# Nanobody variants against a phosphopantetheine binding protein

A largely helical site on the phosphopantetheine binding protein from Streptomycetaceae poses a problem of mixed chemistry. Leucine, methionine and valine side chains, which favor burial, lie beside charged and amide groups that need water or a polar partner.

Target sequence, possibly one domain of the protein: MRSDDFGALVAEQLAAMLDELGGPALSPAEILGDERTRNRDLTELGLGSLDWMRLAVRIGNETGLELPQSALVDQGSRTVAGWARALAAVAEPGAPAR

Starting nanobody, numbered sequentially along the chain: QVQLVESGGGLVQAGGSLRLSCAASGFTDSIELMAWFRRAPGKEREFVAAIYDRSGRAFYTDSVKGRFTISRDHAKNTVSLQMNSLRPEDTAVYYCAALARDLGSGSNRLKDYWGQGTRVTVSA

The predicted pose of the binder on its target:
Amino acid sequence: MRSDDFGALVAEQLAAMLDELGGPALSPAEILGDERTRNRDLTELGLGSLDWMRLAVRIGNETGLELPQSALVDQGSRTVAGWARALAAVAEPGAPAR
Amino acid sequence: QVQLVESGGGLVQAGGSLRLSCAASGFTDSIELMAWFRRAPGKEREFVAAIYDRSGRAFYTDSVKGRFTISRDHAKNTVSLQMNSLRPEDTAVYYCAALARDLGSGSNRLKDYWGQGTRVTVSA
Repeated sequence: MRSDDFGALVAEQLAAMLDELGGPALSPAEILGDERTRNRDLTELGLGSLDWMRLAVRIGNETGLELPQSALVDQGSRTVAGWARALAAVAEPGAPAR
Repeated sequence: QVQLVESGGGLVQAGGSLRLSCAASGFTDSIELMAWFRRAPGKEREFVAAIYDRSGRAFYTDSVKGRFTISRDHAKNTVSLQMNSLRPEDTAVYYCAALARDLGSGSNRLKDYWGQGTRVTVSA
């Protein structure tokens, strides 16, 4: 599964959560179509203290994959783009890094 | 009634150790993740450590890796944080948190629950 496919999944889950929280009205297409938005820390997009962990758990429930610690805590990795890359890497652990 | 209650906070000298505990009550088997957060004076609450309930996999913020250990006891329905090699910058109110399914909603919705916090003071 390619990172583009995971990018759409992450953006869809983020948009749904923002709607539930009453946060910024961002569609999946707006999230995916804007490089700055894809690369912003999720806390800057309206997710609070536990919200981004809730997003990670939802994604885990949808995919059967768990995001690695680096994707959850490293500066610059807790983003739509960063999570899409991390999920793609975890989904194909035997595949050569190319 | 769902409740998280922290204990084990206190005053300790730098280099010392402390073990925090959080008792979860009123949760059946609905918890998906438990975590510790902390708030230092004048700062926002920040992530410290978390543990997935299903896999048992734990995650830590960089500043505590190698010093703190989160653990989960399903039989007692507790989560603990063993804090070793404490530093003055670890001084904060520590909060237990849980992500759990809302059993009353009839959906797969996750809800966050927070304890009241326990104070840890690390003196130089």

All structures and binding outcomes here are computed, not measured.

At the start, the binder's framework residues Phe37, Phe47 and Trp114 and its CDR3 residue Leu99 together cover target Ser49, Leu50, Met53 and Val73. CDR1 rests on target Val57, while CDR2 faces target Glu66, Gln69 and Leu72. Each variant is built on and compared with the working design, meaning the best so far, and its swaps are discarded unless stated otherwise.

1. Swapped into the starting design, the F59S + D112E change is predicted to impair binding severely. Beforehand, binder Phe59 in CDR2 lies against target Gln69 and Leu72, and binder Asp112 in CDR3 touches target Leu50 and forms a salt bridge with target Arg54. Serine removes the ring, and glutamate extends the acid by one carbon. The variant has no reliable modelled pose, and neither swap can be blamed alone.

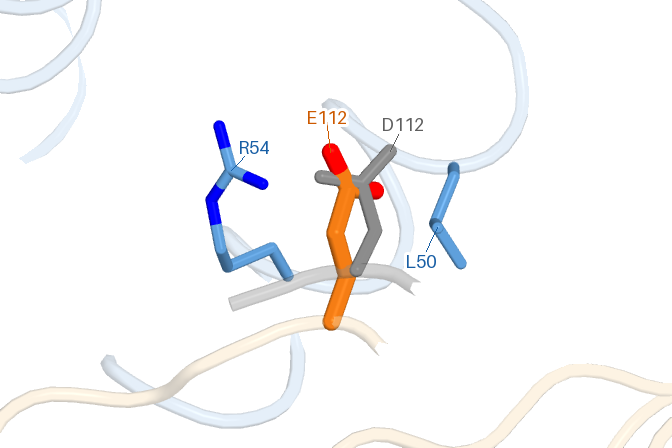
D112E near target Leu50 and Arg54, with the old side chain gray, the new one orange and target residues blue. Each close-up shows one of several predicted models, with close polar atoms joined by dashes; the description keeps to bonds found in a majority of the models.

2. The binder with L33R + D112E is predicted to underperform the working design by a wide margin. Binder Leu33 in CDR1 normally rests on target Val57, a nonpolar neighbor that probably suits arginine poorly. Again the complex cannot be placed with confidence. D112E is common to both losses, but it is never tested alone.

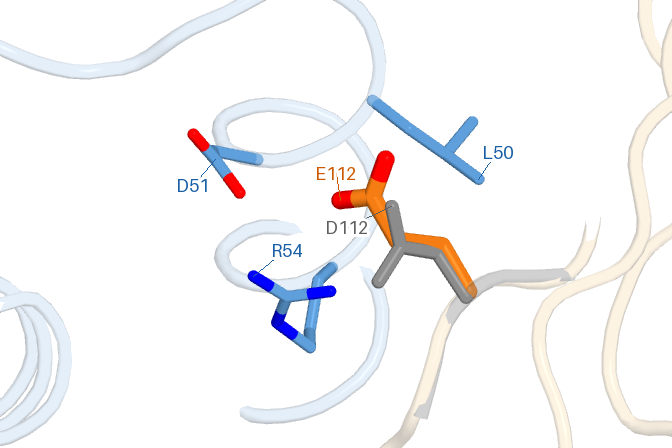
D112E near target Leu50, Asp51 and Arg54, with the variant laid onto the earlier design's pose.

3. The Y52N + A58V variant's affinity is estimated to be far lower than that of the working design. In CDR2, binder Tyr52 leans on target Glu66, which the shorter asparagine hardly reaches. Binder position 58 only grazes target Gln69 as either alanine or valine. Elsewhere, binder Arg57 gains contact with target Pro68, while binder Phe37 leaves target Met53. Losing the aromatic ring is a plausible cause.

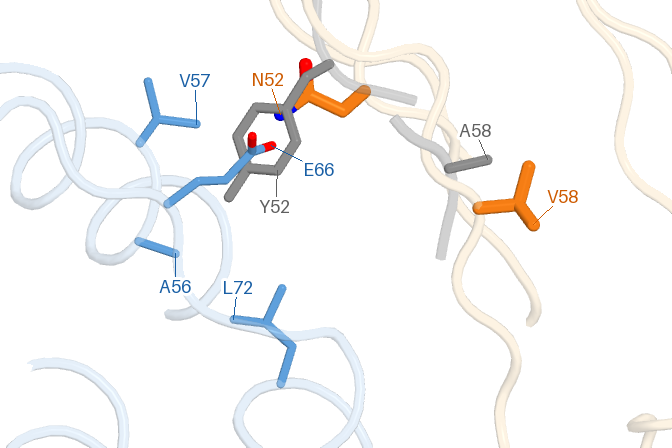
Y52N + A58V with target Ala56, Val57, Glu66 and Leu72.

4. Y52F + R109Y versus the working design gives a predicted binding advantage to the variant. Without its hydroxyl, binder Phe52 keeps the contact with target Glu66 and adds target Val57 and Leu72, suggesting that a nonpolar ring settles more readily here. Binder Leu33 also gains target Met53, and binder Phe59 gains target Val73. CDR3 position 109 has no stable target contact before or after, although a contribution cannot be excluded. Both swaps are carried forward.

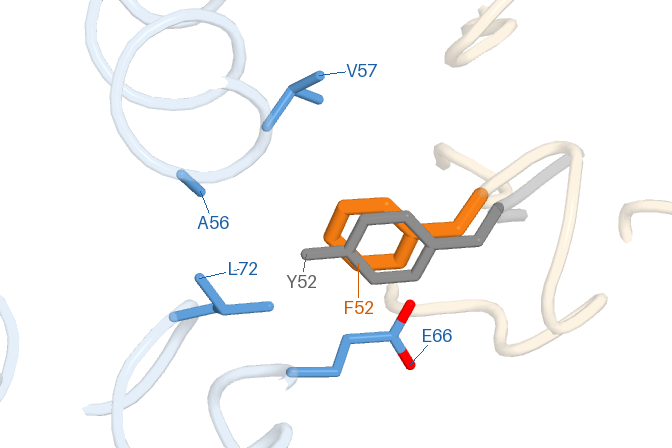
Y52F with target Ala56, Val57, Glu66 and Leu72.

5. Introduced into the working design, E32W + L110E is expected to weaken binding greatly. In CDR1, Trp32 retains the glutamate's contact with target Val57 and adds target Asn61. In CDR3, Leu110 lies against target Arg54 and Val57, whereas Glu110 keeps the former, leaves the latter and forms a salt bridge with target Arg58. The new ion pair may not repay the lost nonpolar cover, though the bulky tryptophan could also be costly.

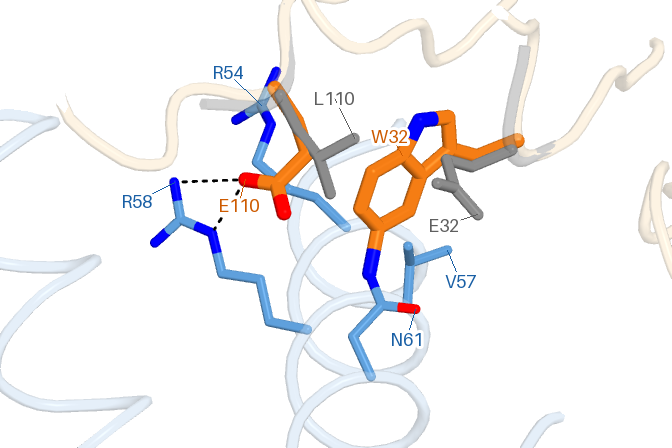
E32W + L110E with target Arg54, Val57, Arg58 and Asn61.

6. The binder with E32Q + S105R is predicted to outbind the working design. Binder Gln32 stays on target Val57 and gains a hydrogen bond to target Asn61. An amide can both donate and accept hydrogen bonds, and is probably easier than a carboxylate to hold beside valine. CDR3 position 105 makes no lasting target contact in either form, so the contacts point to Gln32 without isolating it. Both swaps are kept.

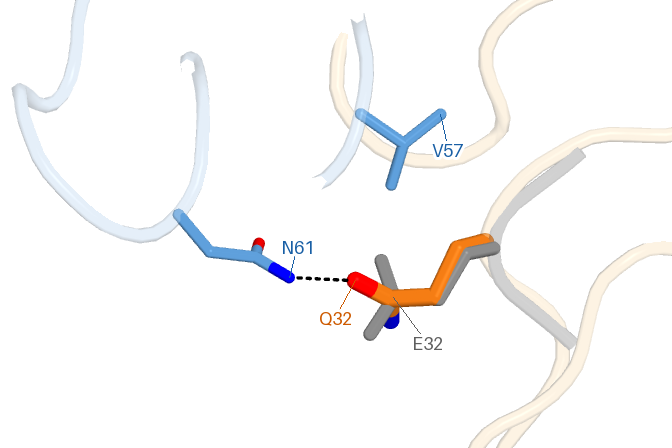
E32Q with target Val57 and Asn61.

7. The T28I + R57S variant's affinity is estimated to be higher than that of the working design. Binder Arg57 in CDR2 forms a salt bridge with target Glu66 and a hydrogen bond to the backbone of target Leu67. Serine replaces these with a hydrogen bond to target Glu66, while CDR1 position 28 makes no persistent contact either way. The contacts do not readily explain the gain, although a short side chain may cost less to immobilize. Both swaps join the working design.

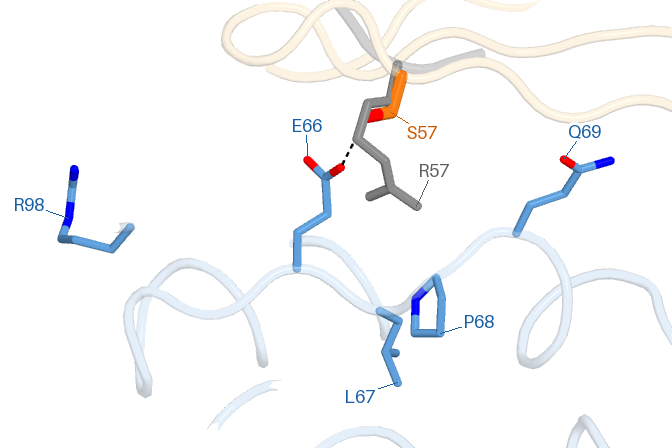
R57S with target Glu66, Leu67, Pro68, Gln69 and Arg98.

8. Q32F + D112W versus the working design is roughly a tie in predicted binding. Binder Phe32 touches target Val57 and Asn61 but lacks the glutamine's hydrogen bond. Binder Trp112 gives up the salt bridge to target Arg54, hydrogen-bonds to the backbone of target Leu50, and lies against that residue and target Met53. Other contacts shift, with binder Leu33 and Ala50 leaving target Met53 and binder Leu99 reaching target Val57. Gains and losses appear to cancel, and neither swap is kept.

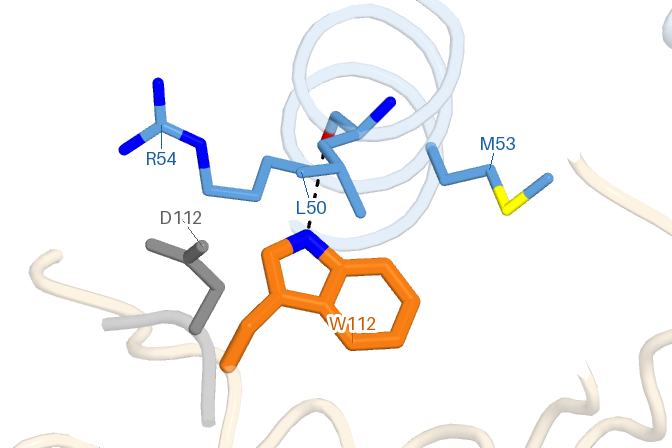
D112W with target Leu50, Met53 and Arg54.

9. Swapped into the working design, L33V + S55D sharply impairs predicted binding. Binder Leu33 covers target Met53 and Val57, which the shorter valine only brushes. In CDR2, Ser55 hydrogen-bonds to target Glu66, whereas aspartate sets a negative charge beside that acid. Binder Phe52 also loses contact with target Glu66. Looser packing and charge repulsion may both contribute.

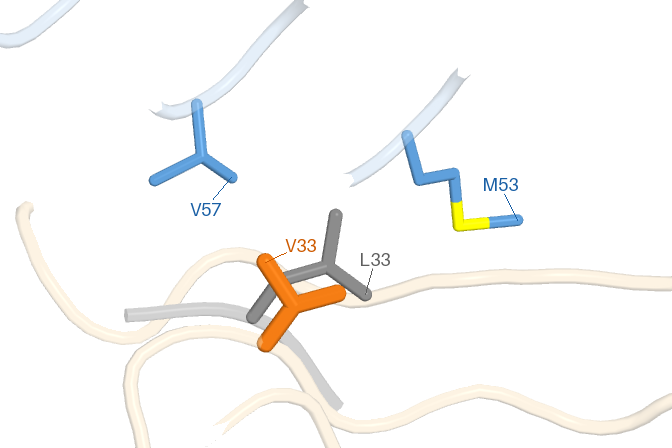
L33V with target Met53 and Val57.

10. The binder with F59L + L99V is expected to fall far short of the working design. Binder Phe59 now spans target Trp52, Met53, Gln69, Leu72 and Val73, and leucine misses Met53 and Val73 within that patch. At binder position 99, valine keeps target Leu50 and Arg54 but likewise loses target Met53. Binder Asn108 also loses its hydrogen bond to target Asn61. Both swaps withdraw from the same methionine, which may account for the loss.

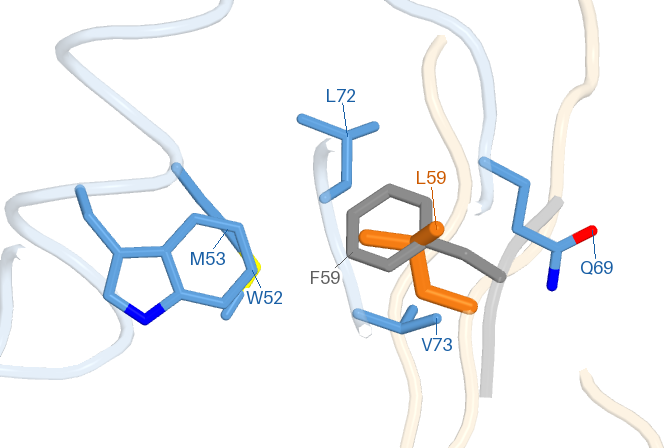
F59L with target Trp52, Met53, Gln69, Leu72 and Val73.

11. The S57T + Y109L variant's affinity is estimated to be lower than that of the working design. Binder Thr57 preserves the serine's hydrogen bond to target Glu66 and adds contact with target Gln69. Binder Tyr109 only skims target Arg58, and leucine there has no stable partner. These small contact changes leave the decline unexplained.

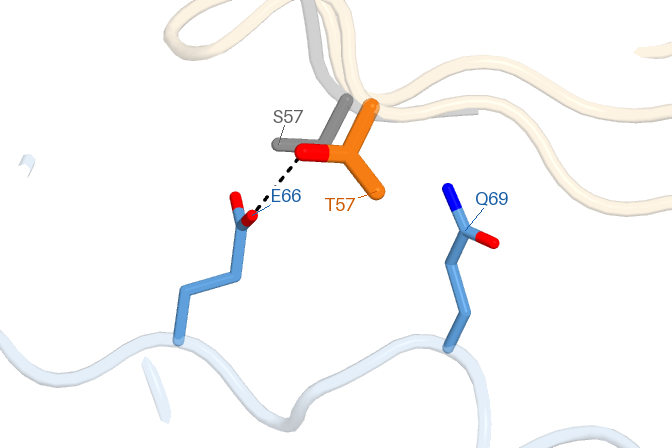
S57T with target Glu66 and Gln69.

12. N108E + L110S versus the working design gives a large predicted advantage to the working design. Binder Asn108 in CDR3 rests on target Arg58, bonds to it through the binder backbone, and hydrogen-bonds to target Asn61 and Glu62. Glutamate loses this network, perhaps because its side chain cannot donate hydrogen bonds and repels target Glu62. Binder Ser110 gains a hydrogen bond to target Arg54 but gives up the leucine's contact with target Val57. Either loss could matter.

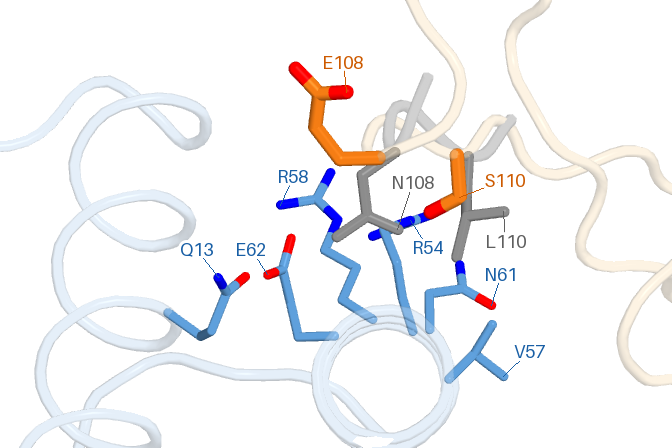
N108E + L110S with target Gln13, Arg54, Val57, Arg58, Asn61 and Glu62.

13. Placed in the working design, A50W + L110S is computed to impair binding greatly. Binder Ala50 in CDR2 touches target Met53, and tryptophan extends this to target Trp52, Ala56 and Leu72. However, binder Phe52 leaves target Val57, binder Phe59 leaves target Met53, and binder Asn108 loses its bond to target Asn61. Binder Ser110 loses target Val57 and scarcely reaches target Arg54. The indole may displace its neighbors, but its effect cannot be separated from removal of the leucine.

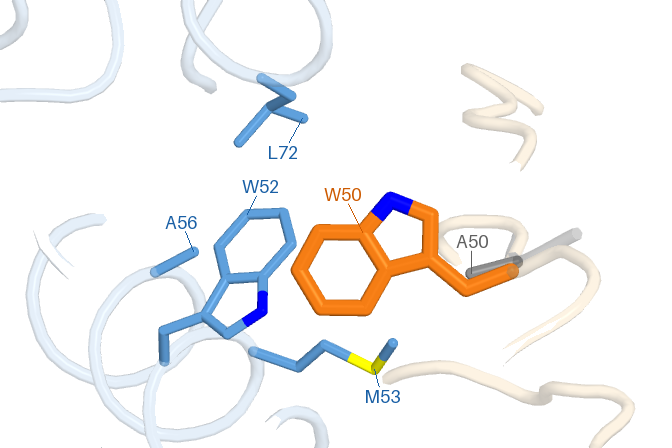
A50W with target Trp52, Met53, Ala56 and Leu72.

14. The binder with A50V + Y109K is predicted to underperform the working design substantially. Binder Val50 meets target Met53 as alanine does, and binder Lys109 lacks the tyrosine's faint contact with target Arg58. Elsewhere, binder Gln32 loses its hydrogen bond to target Asn61, and binder Phe52 and Phe59 leave target Glu66 and Met53, respectively. Both larger residues tried at position 50 thus coincide with disturbed aromatic contacts, which suggests limited room.

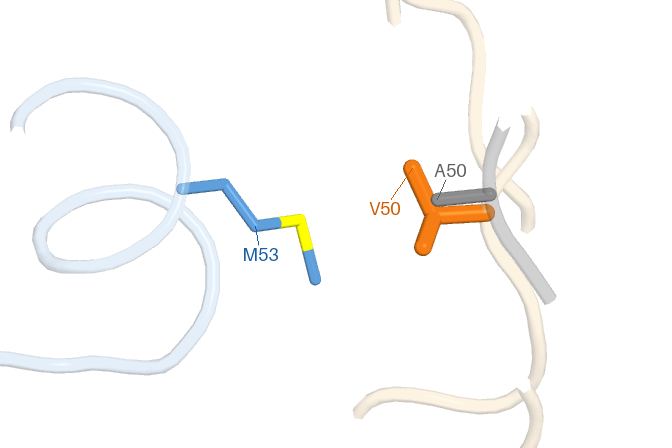
A50V with target Met53.

15. The L33V + F59I variant's affinity is estimated to be far below that of the working design. Binder Val33 again makes only marginal contact with target Met53 and Val57. Binder Ile59 retains the ring's partners except target Met53, and binder Phe52 loses target Glu66. As in variant 10, smaller side chains seem to lack the necessary reach despite remaining hydrophobic.

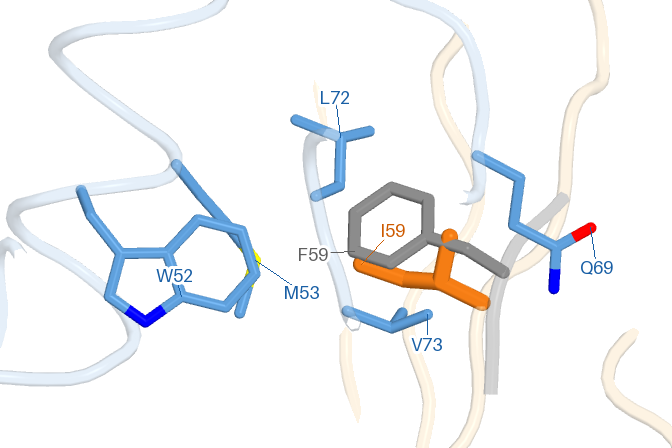
F59I with target Trp52, Met53, Gln69, Leu72 and Val73.

16. S57K + L110W versus the working design strongly favors the working design in predicted binding. The swaps replace binder Ser57, bonded to target Glu66, and binder Leu110, seated against target Arg54 and Val57. No dependable pose emerges, so the new contacts are unknown. Tryptophan may be too large for the leucine's place, and lysine restores a long, flexible cation resembling the earlier arginine.

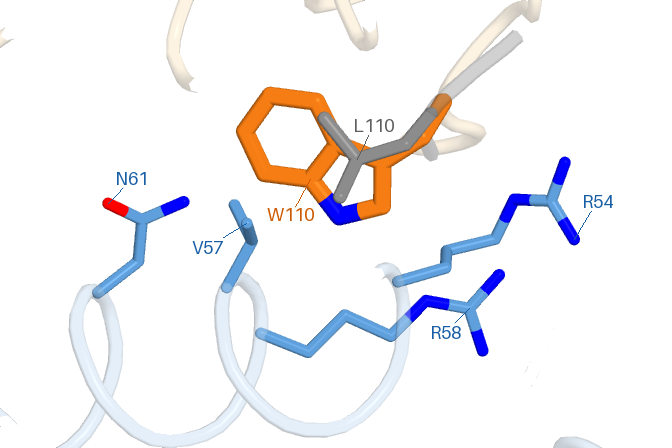
L110W with target Arg54, Val57, Arg58 and Asn61.

The best design overall is variant 7, which carries T28I + E32Q + Y52F + R57S + S105R + R109Y. It is predicted to bind far better than the start, with a confidently modelled interface.

Final sequence: QVQLVESGGGLVQAGGSLRLSCAASGFIDSIQLMAWFRRAPGKEREFVAAIFDRSGSAFYTDSVKGRFTISRDHAKNTVSLQMNSLRPEDTAVYYCAALARDLGRGSNYLKDYWGQGTRVTVSA

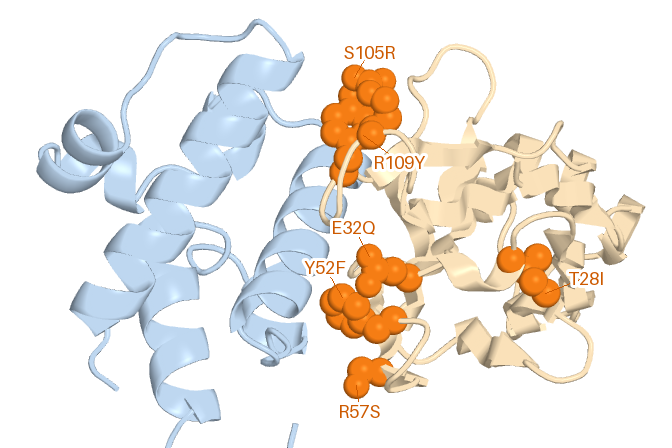
The final complex, with the target pale blue, the binder pale orange and side chains that differ from the start as orange spheres.

The predictions favor closely fitted nonpolar cover over target Leu50, Met53, Val57 and Leu72. On the binder, this means phenylalanine at 52 and 59, leucine at 33, 99 and 110, and a small alanine at 50, supported by framework Phe37, Phe47 and Trp114. Around this core they favor neutral hydrogen-bonding groups: binder Gln32 for target Asn61, binder Asn108 for target Asn61 and Glu62, and binder Ser55 and Ser57 for target Glu66. Binder Asp112 pairs with target Arg54, although tryptophan there is tolerated alongside Q32F.

The predictions disfavor variants that shorten the binder's core side chains, put charge at 33 or 110, enlarge position 50, place glutamate at 112, or bring acids near target Glu62 and Glu66. Because the swaps come in pairs, each of these single-position preferences remains an inference.